# Side-chain swaps in an antibody Fv against an integrase SAM-like domain

The starting design is an antibody Fv of 234 residues, modelled with its heavy chain (HC) and light chain (LC) resting against several helices and a short loop of its target, an integrase SAM-like N-terminal domain-containing protein from Lentilactobacillus. All structures and binding effects here are computed predictions, not experimental findings.

Target sequence: MDPINEPATIQRAKQFLKDYRQWQLRKHSFSKWLNQPDTEMPQTAKQADFECQLRLRTLAAMREIDQPTALLADLLTDRYIHHLTIPQTVADLSTKYHQGYLAERTVNRYQNRALLIFAYACPRILLVK

Starting design: VH: QVQLVQSGAEVKKPGASVKVSCKASGYTLDFPTMHWVRQAPGQGLEWMGYIIMLDGKIKYHQNFKDRVTMTRDTSISTAYMELSRLRSDDTAVYYCARSPDTTGYNAGMGYWGQGTTVTVSS VL: DIVMSQSPSSLSASVGDRVTITCKSSQSLYLSDDGKNYLAWYQQKPGKSPKLLIYWGSKLHSGVPDRFSGSGSGTDFTLTISSLQPEDFATYYCQQNYRDYTFGQGTKLEIK

Folding the sequences together gives this model.
Amino acid sequence: MDPINEPATIQRAKQFLKDYRQWQLRKHSFSKWLNQPDTEMPQTAKQADFECQLRLRTLAAMREIDQPTALLADLLTDRYIHHLTIPQTVADLSTKYHQGYLAERTVNRYQNRALLIFAYACPRILLVK
Amino acid sequence: QVQLVQSGAEVKKPGASVKVSCKASGYTLDFPTMHWVRQAPGQGLEWMGYIIMLDGKIKYHQNFKDRVTMTRDTSISTAYMELSRLRSDDTAVYYCARSPDTTGYNAGMGYWGQGTTVTVSS
Amino acid sequence: DIVMSQSPSSLSASVGDRVTITCKSSQSLYLSDDGKNYLAWYQQKPGKSPKLLIYWGSKLHSGVPDRFSGSGSGTDFTLTISSLQPEDFATYYCQQNYRDYTFGQGTKLEIK
């Protein structure tokens, strides 16, 4: 098996999760147009909803693996789905998992590991060789 | 246009509970953070906590964590804040507020409900 | 907790005046990760809900007149109204959203 390019995989997974906002906004735009006559939006609305669900279900799958991986999925959810800042994310995870305050360097390491695991768990091909 | 419409004024006795509702009307999507903020008469604004409508994630301010419960019902686009063991100093206007979907996350509270007056008196 | 302190507590001014209100936080609100200051400004009129004016320290919220501006970084922030209008007499609050959502105590702007 060819070795995975971890930095490139992490960046692809990061961008994939950042795209959640764009799909959410497109879903919002399509829903806005549903209140107008003669609007044909079911295919494009289904696409936007599917892209949102793909990301959310991958995070849910990570939570089913074990407690350390559930923490990492919660980190990604806080950062990319809820758009919490790093300080807000640290406070949230520290409360939920009874951990002390995390250094910024440690949070970045956890985030990178979380993105790599996300790329392995995701049905969309995110691994880079 | 997005509107946040809250339940009506309430008068309660000390020791009771109050549950305030906040319904989003107009077009909205899945998931702003819904905040609860109160303001005692003649006083400033006090943040109580939030609920994320998408999955029900909550965060409470330390001062309220033992008495407040925030919930939501996504089928009717409604958030709830319940404050228990009421005291006279809980007399305040209670607001729901949320961040805008389309401007930028962590952008502050762009939409506010009209407020719900809760009076706690003997 | 991050403590937010506003000054002055109240201020009298005339229409057309340039007004500044300051806000100090007990710790930096600047996040190096995205280069933003997590500070917002609100306006509240008696009997009304607050209204967002400024976020990220200096970004004007949609629909807010450009006579309002925000400046500062880290721990020290300023709201400026360049030419005061009759509708600007209100109470103004700063708020950090760096970690929690703490408000300053407010600054009441009154007609002189």

Numbering runs sequentially along each chain and follows no antibody scheme. The first HC binding loop lies along the helix bearing target His28, the second meets target His82, and the third reaches target Arg21 and His83. The LC covers target Thr85, Pro87 and Gln88. Each mutant is compared with the parent sequence, meaning the best design so far.

## Mutant 1

The swap is HC tyrosine 105 to glycine. The tyrosine rests against target Arg21 and His83 and hydrogen-bonds to target Gln24. Relative to the parent sequence, the mutant is predicted to bind about the same, and it is not kept.

Glycine makes no lasting contact, and HC Asn106 loses its bond to the target His83 backbone. A new salt bridge from HC Asp101 to target Arg21 may compensate.

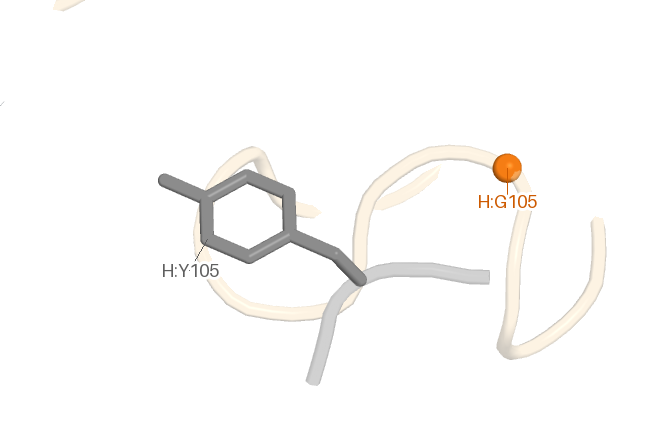
HC tyrosine 105 to glycine, with the old binder overlaid on the new pose; close-ups show old side chains in gray, new ones in orange and target residues in blue, though none is near enough here. Here and below, any dashes link polar atoms that lie close in one sampled model; the discussion ignores those that don't recur across predictions.

## Mutant 2

HC aspartate 30 to arginine is paired with LC serine 32 to phenylalanine. Neither original residue touches the target steadily. Given these swaps, predicted binding drops, and the parent sequence stays.

HC Arg30 lies against target Leu25 and His28, LC Phe32 finds no partner, and HC Asn106 loses its bond to target His83. Positive charge near target Arg21 may be unfavorable, but the swaps cannot be judged separately.

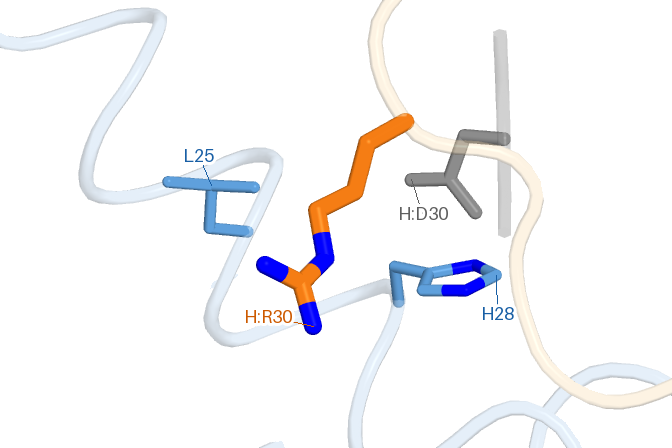
HC aspartate 30 to arginine beside target Leu25 and His28, with the old binder overlaid on the new pose.

## Mutant 3

The swaps are HC serine 99 to aspartate and HC threonine 103 to serine. The serine has no stable target contact, and the threonine only grazes target Arg21. The affinity prediction is an improvement, so this becomes the parent sequence.

Neither new residue engages the target consistently, and the contacts leave the gain unexplained.

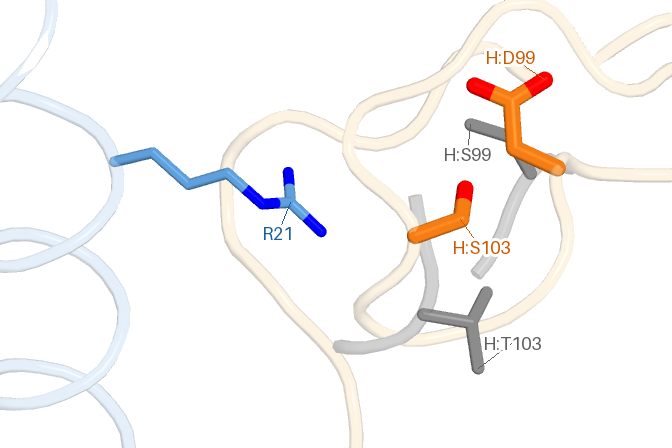
HC serine 99 to aspartate and threonine 103 to serine, with target Arg21.

## Mutant 4

HC tyrosine 50 to valine accompanies LC tyrosine 38 to histidine. The HC tyrosine brushes target Leu84, while the LC tyrosine sits against target Thr85. This form is predicted to perform far worse than the parent sequence and is discarded.

No reliable bound arrangement emerges, so new contacts cannot be assigned. Either large ring may help cradle the target loop.

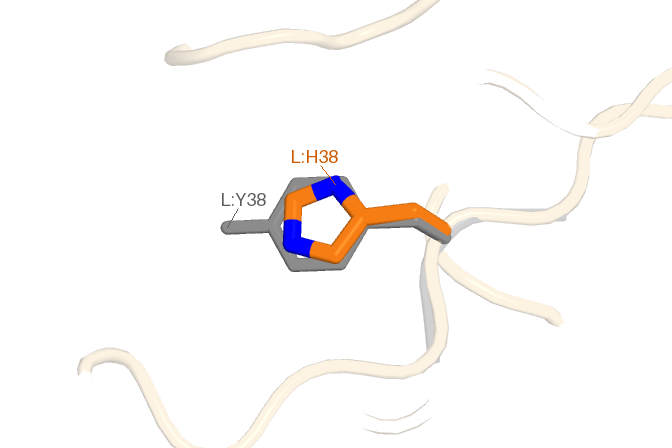
LC tyrosine 38 to histidine, with the old binder overlaid on the new pose and no target residue near enough to draw.

## Mutant 5

HC asparagine 106 to glycine replaces a residue that hydrogen-bonds to the target His83 backbone and touches target Thr85. Modelled binding holds about steady, and the parent sequence is retained.

Glycine only skims target Thr85, but HC Tyr105 now contacts target Arg79 and Leu84 and bonds to that arginine's backbone. The neighboring ring may make up for the missing amide.

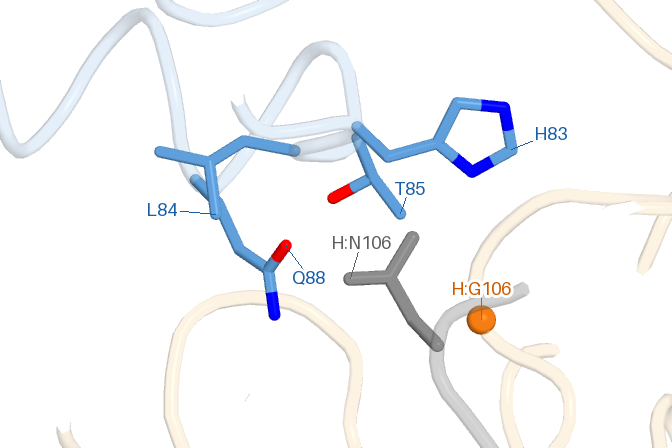
HC asparagine 106 to glycine, with target His83, Leu84, Thr85 and Gln88.

## Mutant 6

The swap is HC tyrosine 27 to arginine. In the current parent sequence, the ring makes only glancing contact with target Leu25, His28, Ser29 and Lys32. In predicted standing the mutant roughly matches the parent sequence, which stays.

Arginine finds no steady partner, and HC Leu29 leaves target Leu25. These peripheral contacts appear to contribute little.

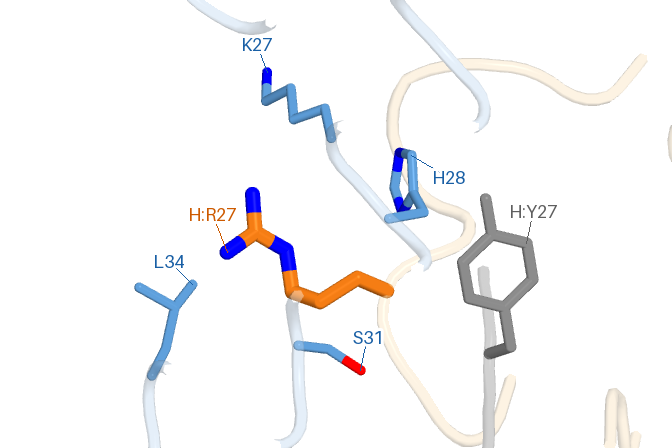
HC tyrosine 27 to arginine near target Lys27, His28, Ser31 and Leu34, with the old binder overlaid on the new pose.

## Mutant 7

Three HC swaps come together: threonine 28 to glutamine, phenylalanine 31 to glutamate and tyrosine 105 to proline. The threonine backbone bonds to target His28, the phenylalanine lies against target Arg21 and Gln24, and the tyrosine has no stable contact in this background. Relative to the parent sequence, the mutant is predicted to bind better, and all three are carried forward.

HC Glu31 hydrogen-bonds to target Gln24 and His28, HC Pro105 fits against target Arg21 and His83, and HC Gln28 grazes target His28. A carboxylate plausibly suits this polar, basic helix face, and proline may stiffen its loop, but this mutant isolates neither effect.

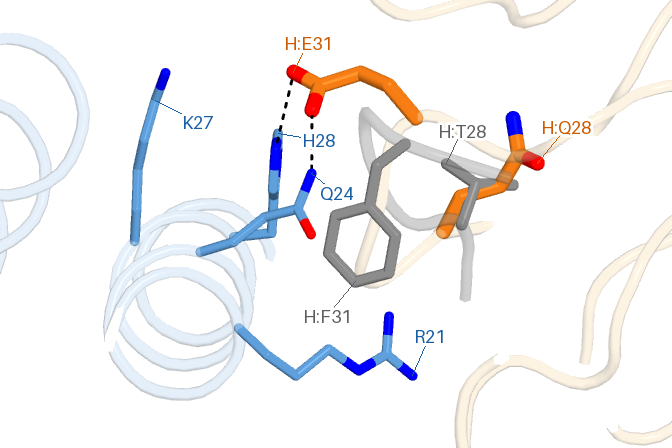
HC phenylalanine 31 to glutamate and threonine 28 to glutamine, with target Arg21, Gln24, Lys27 and His28.

## Mutant 8

The swaps are HC glutamate 31 to leucine, HC aspartate 55 to proline and LC tyrosine 98 to lysine. The glutamate bonds to target Gln24 and His28, and the aspartate to target His82. The tyrosine covers target Pro87 and bonds through its backbone to target Thr85. Computed binding drops sharply, and none is kept.

HC Leu31 scarcely reaches target Gln24, HC Pro55 touches target His82 without a hydrogen bond, and LC Lys98 preserves the tyrosine's contacts. Lost HC hydrogen bonds are a likely cause, although removing the LC ring may also matter.

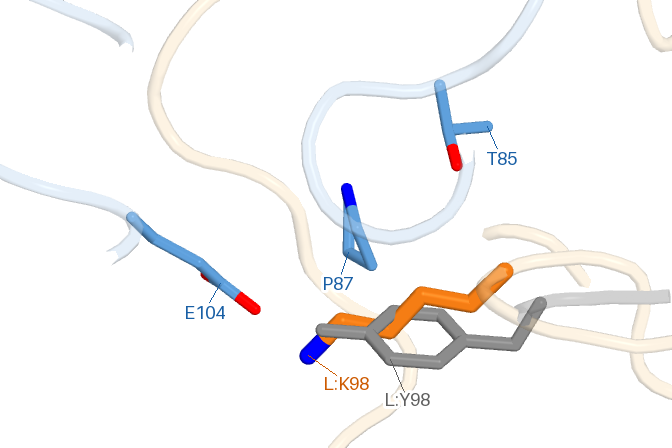
LC tyrosine 98 to lysine, with target Thr85, Pro87 and Glu104.

## Mutant 9

LC arginine 99 to aspartate reverses the charge of a residue lying against target Pro87. Predicted binding improves, and the swap joins the parent sequence.

Aspartate only brushes target Pro87 and Gln88. However, HC Asn106 gains contact with target His83 and a hydrogen bond to target Gln88, while LC Leu31 reaches target Ile86. The shorter, acidic side chain may let the surrounding loops seat more closely, despite some lost HC packing elsewhere.

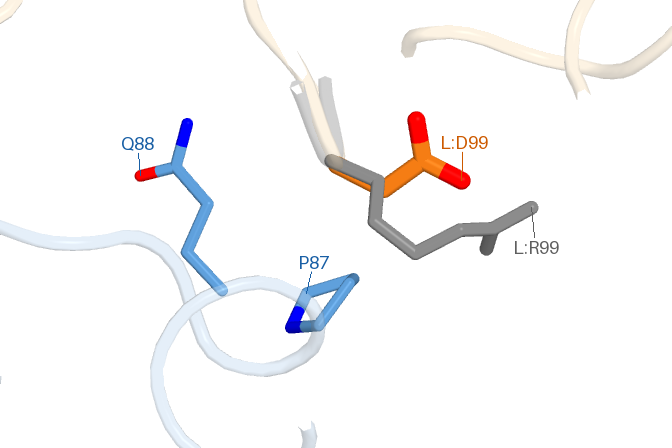
LC arginine 99 to aspartate, with target Pro87 and Gln88.

## Mutant 10

HC proline 100 to glutamate is combined with LC tyrosine 38 to leucine. The proline lightly touches target Arg21, and the tyrosine rests on target Thr85. This form is expected to perform far worse than the parent sequence and is set aside.

Each new residue only grazes its predecessor's partner, and HC Pro105 comes away from target Arg21 and His83. Both mutants lacking LC Tyr38 fare badly in the predictions, suggesting that the ring matters, though each also carries an HC swap.

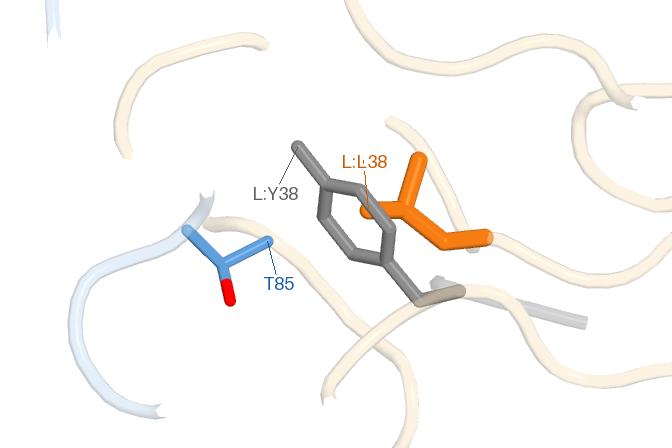
LC tyrosine 38 to leucine, with target Thr85.

## Mutant 11

HC glutamine 28 to threonine restores the starting residue where the backbone currently bonds to target His28. Predicted binding holds at about the same level, so glutamine stays.

Threonine makes the same backbone bond, which probably explains the tolerance. HC Glu31 loses its bond to target His28 without evident cost, while HC Tyr27 gains contact there.

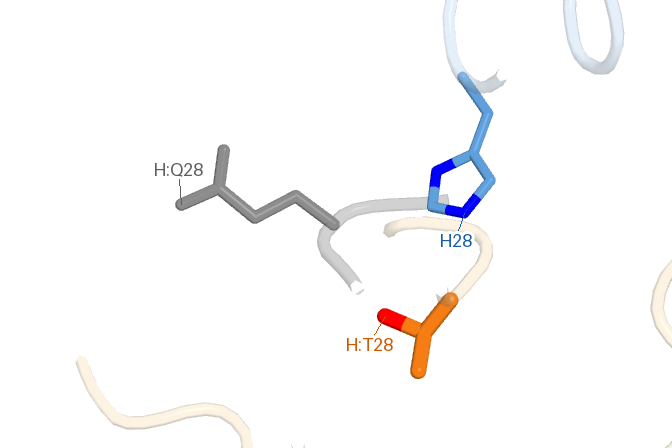
HC glutamine 28 to threonine beside target His28, with the old binder overlaid on the new pose.

## Mutant 12

The swaps are HC isoleucine 52 to asparagine and HC aspartate 55 to leucine. The isoleucine presses against target His82, and the aspartate hydrogen-bonds to it. The pair greatly underperforms the parent sequence in the prediction and is dropped.

The modelled placement is too uncertain to read contacts from. Target His82 may need its nonpolar and polar partners in their original places, an arrangement these swaps invert.

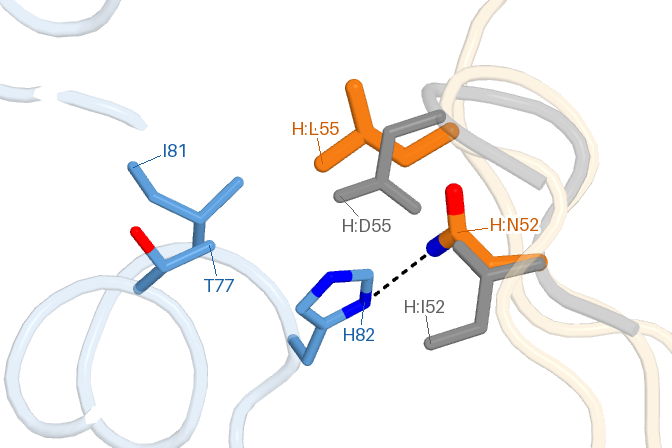
HC isoleucine 52 to asparagine and aspartate 55 to leucine, with target Thr77, Ile81 and His82.

## Mutant 13

HC glutamine 28 to threonine now accompanies HC proline 105 to glycine. The glutamine backbone bonds to target His28, and the proline contacts target Arg21 and His83. Relative to the parent sequence, the mutant is expected to bind about the same and is not adopted.

HC Gly105 only skims the proline's partners, and HC Thr28 brushes target Asn35. A backbone bond to target Arg21 passes from HC Asp101 to HC Thr102, suggesting an adaptable loop. Tolerance at both positions points indirectly to HC Glu31 for the gain in mutant 7, although that swap is never tested alone.

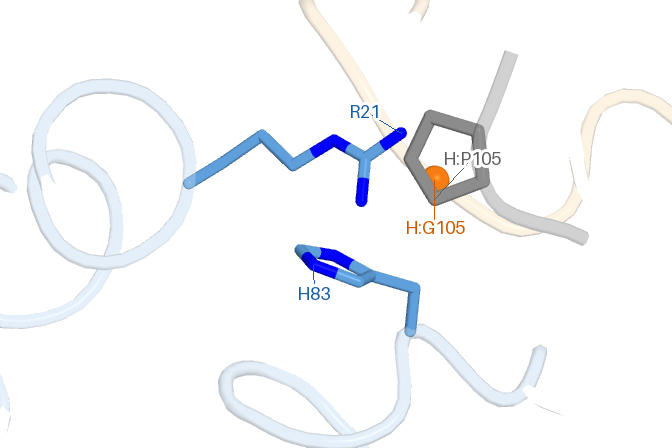
HC proline 105 to glycine, with target Arg21 and His83.

## Mutant 14

LC tyrosine 101 to asparagine changes a residue that hydrogen-bonds to target Gln88. Given this swap, modelled binding drops steeply, and tyrosine is retained.

Asparagine makes no lasting contact, and HC Asn106 also loses its bond to target Gln88. Although polar, asparagine is probably too short to reach where the tyrosine hydroxyl does.

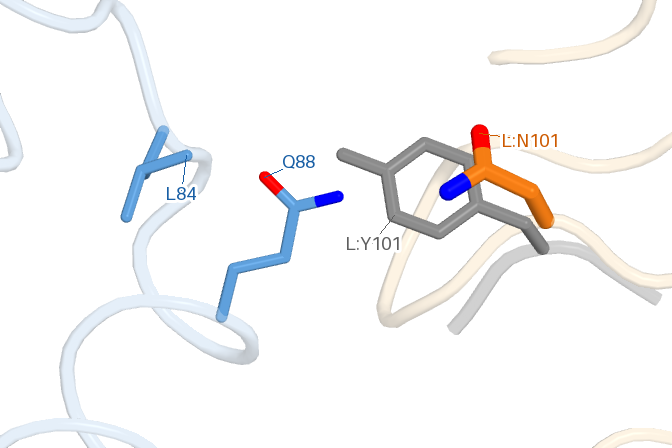
LC tyrosine 101 to asparagine, with target Leu84 and Gln88.

## Mutant 15

The swaps are LC leucine 31 to aspartate and LC tyrosine 98 to glycine. The leucine contacts target Thr85 and Ile86, while the tyrosine covers target Pro87 and makes a backbone bond to target Thr85. The affinity prediction is a decline from the parent sequence, which stays.

LC Asp31 hardly reaches target Thr85, and LC Gly98 keeps only a backbone bond, now to target Gln88. Reduced nonpolar packing from either swap could account for the loss.

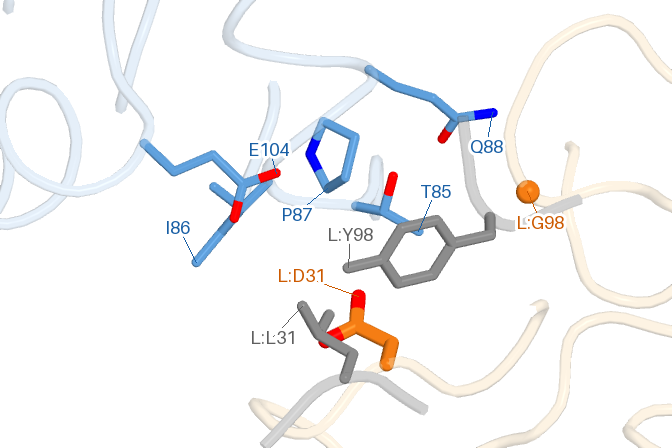
LC leucine 31 to aspartate and tyrosine 98 to glycine, with target Thr85, Ile86, Pro87, Gln88 and Glu104.

## Mutant 16

LC tyrosine 98 to leucine alters, on its own, the same residue over target Thr85 and Pro87. The leucine form is predicted to perform worse than the parent sequence and is not kept.

Leucine retains the backbone bond and touches both target residues, but HC Pro105 leaves target Arg21 and LC Leu31 shifts from target Ile86 to Pro87. Aromatic rings stack well on proline, and a branched side chain may be a poorer fit.

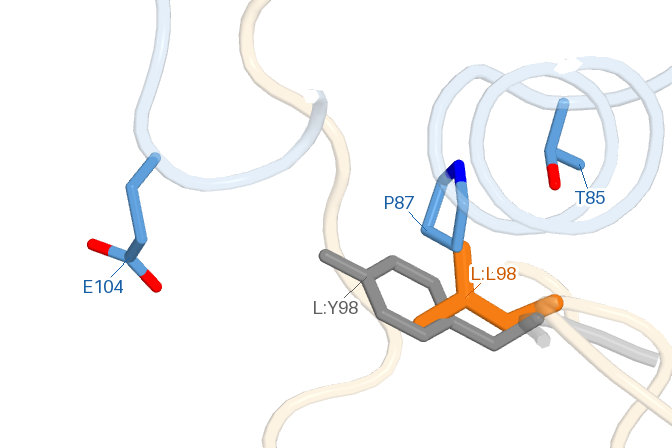
LC tyrosine 98 to leucine, with target Thr85, Pro87 and Glu104.

## Mutant 17

The HC swaps are glutamine 28 to serine, leucine 29 to asparagine and lysine 57 to phenylalanine. The first two residues contact target His28, while the lysine touches target His82 and forms salt bridges with target Asp78 and Asp92. Predicted binding worsens greatly, and the parent sequence stands.

The binder shifts, and HC Ser28 and Asn29 make no steady contact. HC Phe57 lies against target His82, Leu84 and Asp92 but cannot pair with the acids. The lost salt bridges are a likely cause, though the other swaps may contribute.

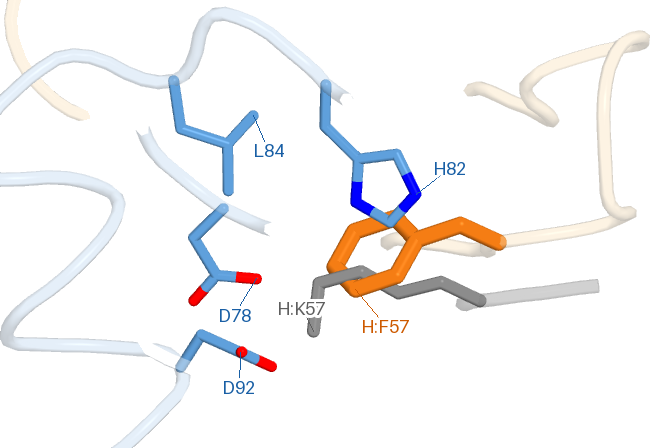
HC lysine 57 to phenylalanine, with target Asp78, His82, Leu84 and Asp92.

## The resulting design

Mutant 9 is the best overall and is predicted to bind far better than the starting design, with a confidently modelled interface. It carries HC Gln28, Glu31, Asp99, Ser103 and Pro105, together with LC Asp99.

Final sequence: VH: QVQLVQSGAEVKKPGASVKVSCKASGYQLDEPTMHWVRQAPGQGLEWMGYIIMLDGKIKYHQNFKDRVTMTRDTSISTAYMELSRLRSDDTAVYYCARDPDTSGPNAGMGYWGQGTTVTVSS VL: DIVMSQSPSSLSASVGDRVTITCKSSQSLYLSDDGKNYLAWYQQKPGKSPKLLIYWGSKLHSGVPDRFSGSGSGTDFTLTISSLQPEDFATYYCQQNYDDYTFGQGTKLEIK

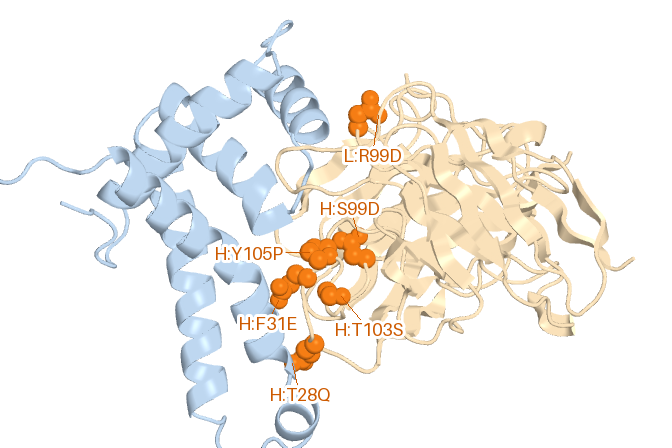
The whole final complex, with the target in pale blue, the binder in pale orange and side chains that differ from the start as orange spheres.

## What the target wants

The predictions favor a close fit around target His82 through Gln88. Single swaps give the clearest preferences: tyrosine at LC 101 to reach target Gln88, tyrosine over leucine at LC 98 against target Pro87, and aspartate over arginine at LC 99.

Combined swaps suggest, less firmly, keeping positively charged HC Lys57 between target Asp78 and Asp92, and nonpolar HC Ile52 with hydrogen-bonding HC Asp55 at target His82. They also support packing from LC Leu31 and Tyr38 around target Thr85, and acidic HC Glu31 facing target Gln24. HC positions 27, 28, 105 and 106 tolerate the alternatives tried.

The predictions argue against shrinking the LC tyrosines at this interface, or putting nonpolar side chains where charged ones meet polar partners on the target.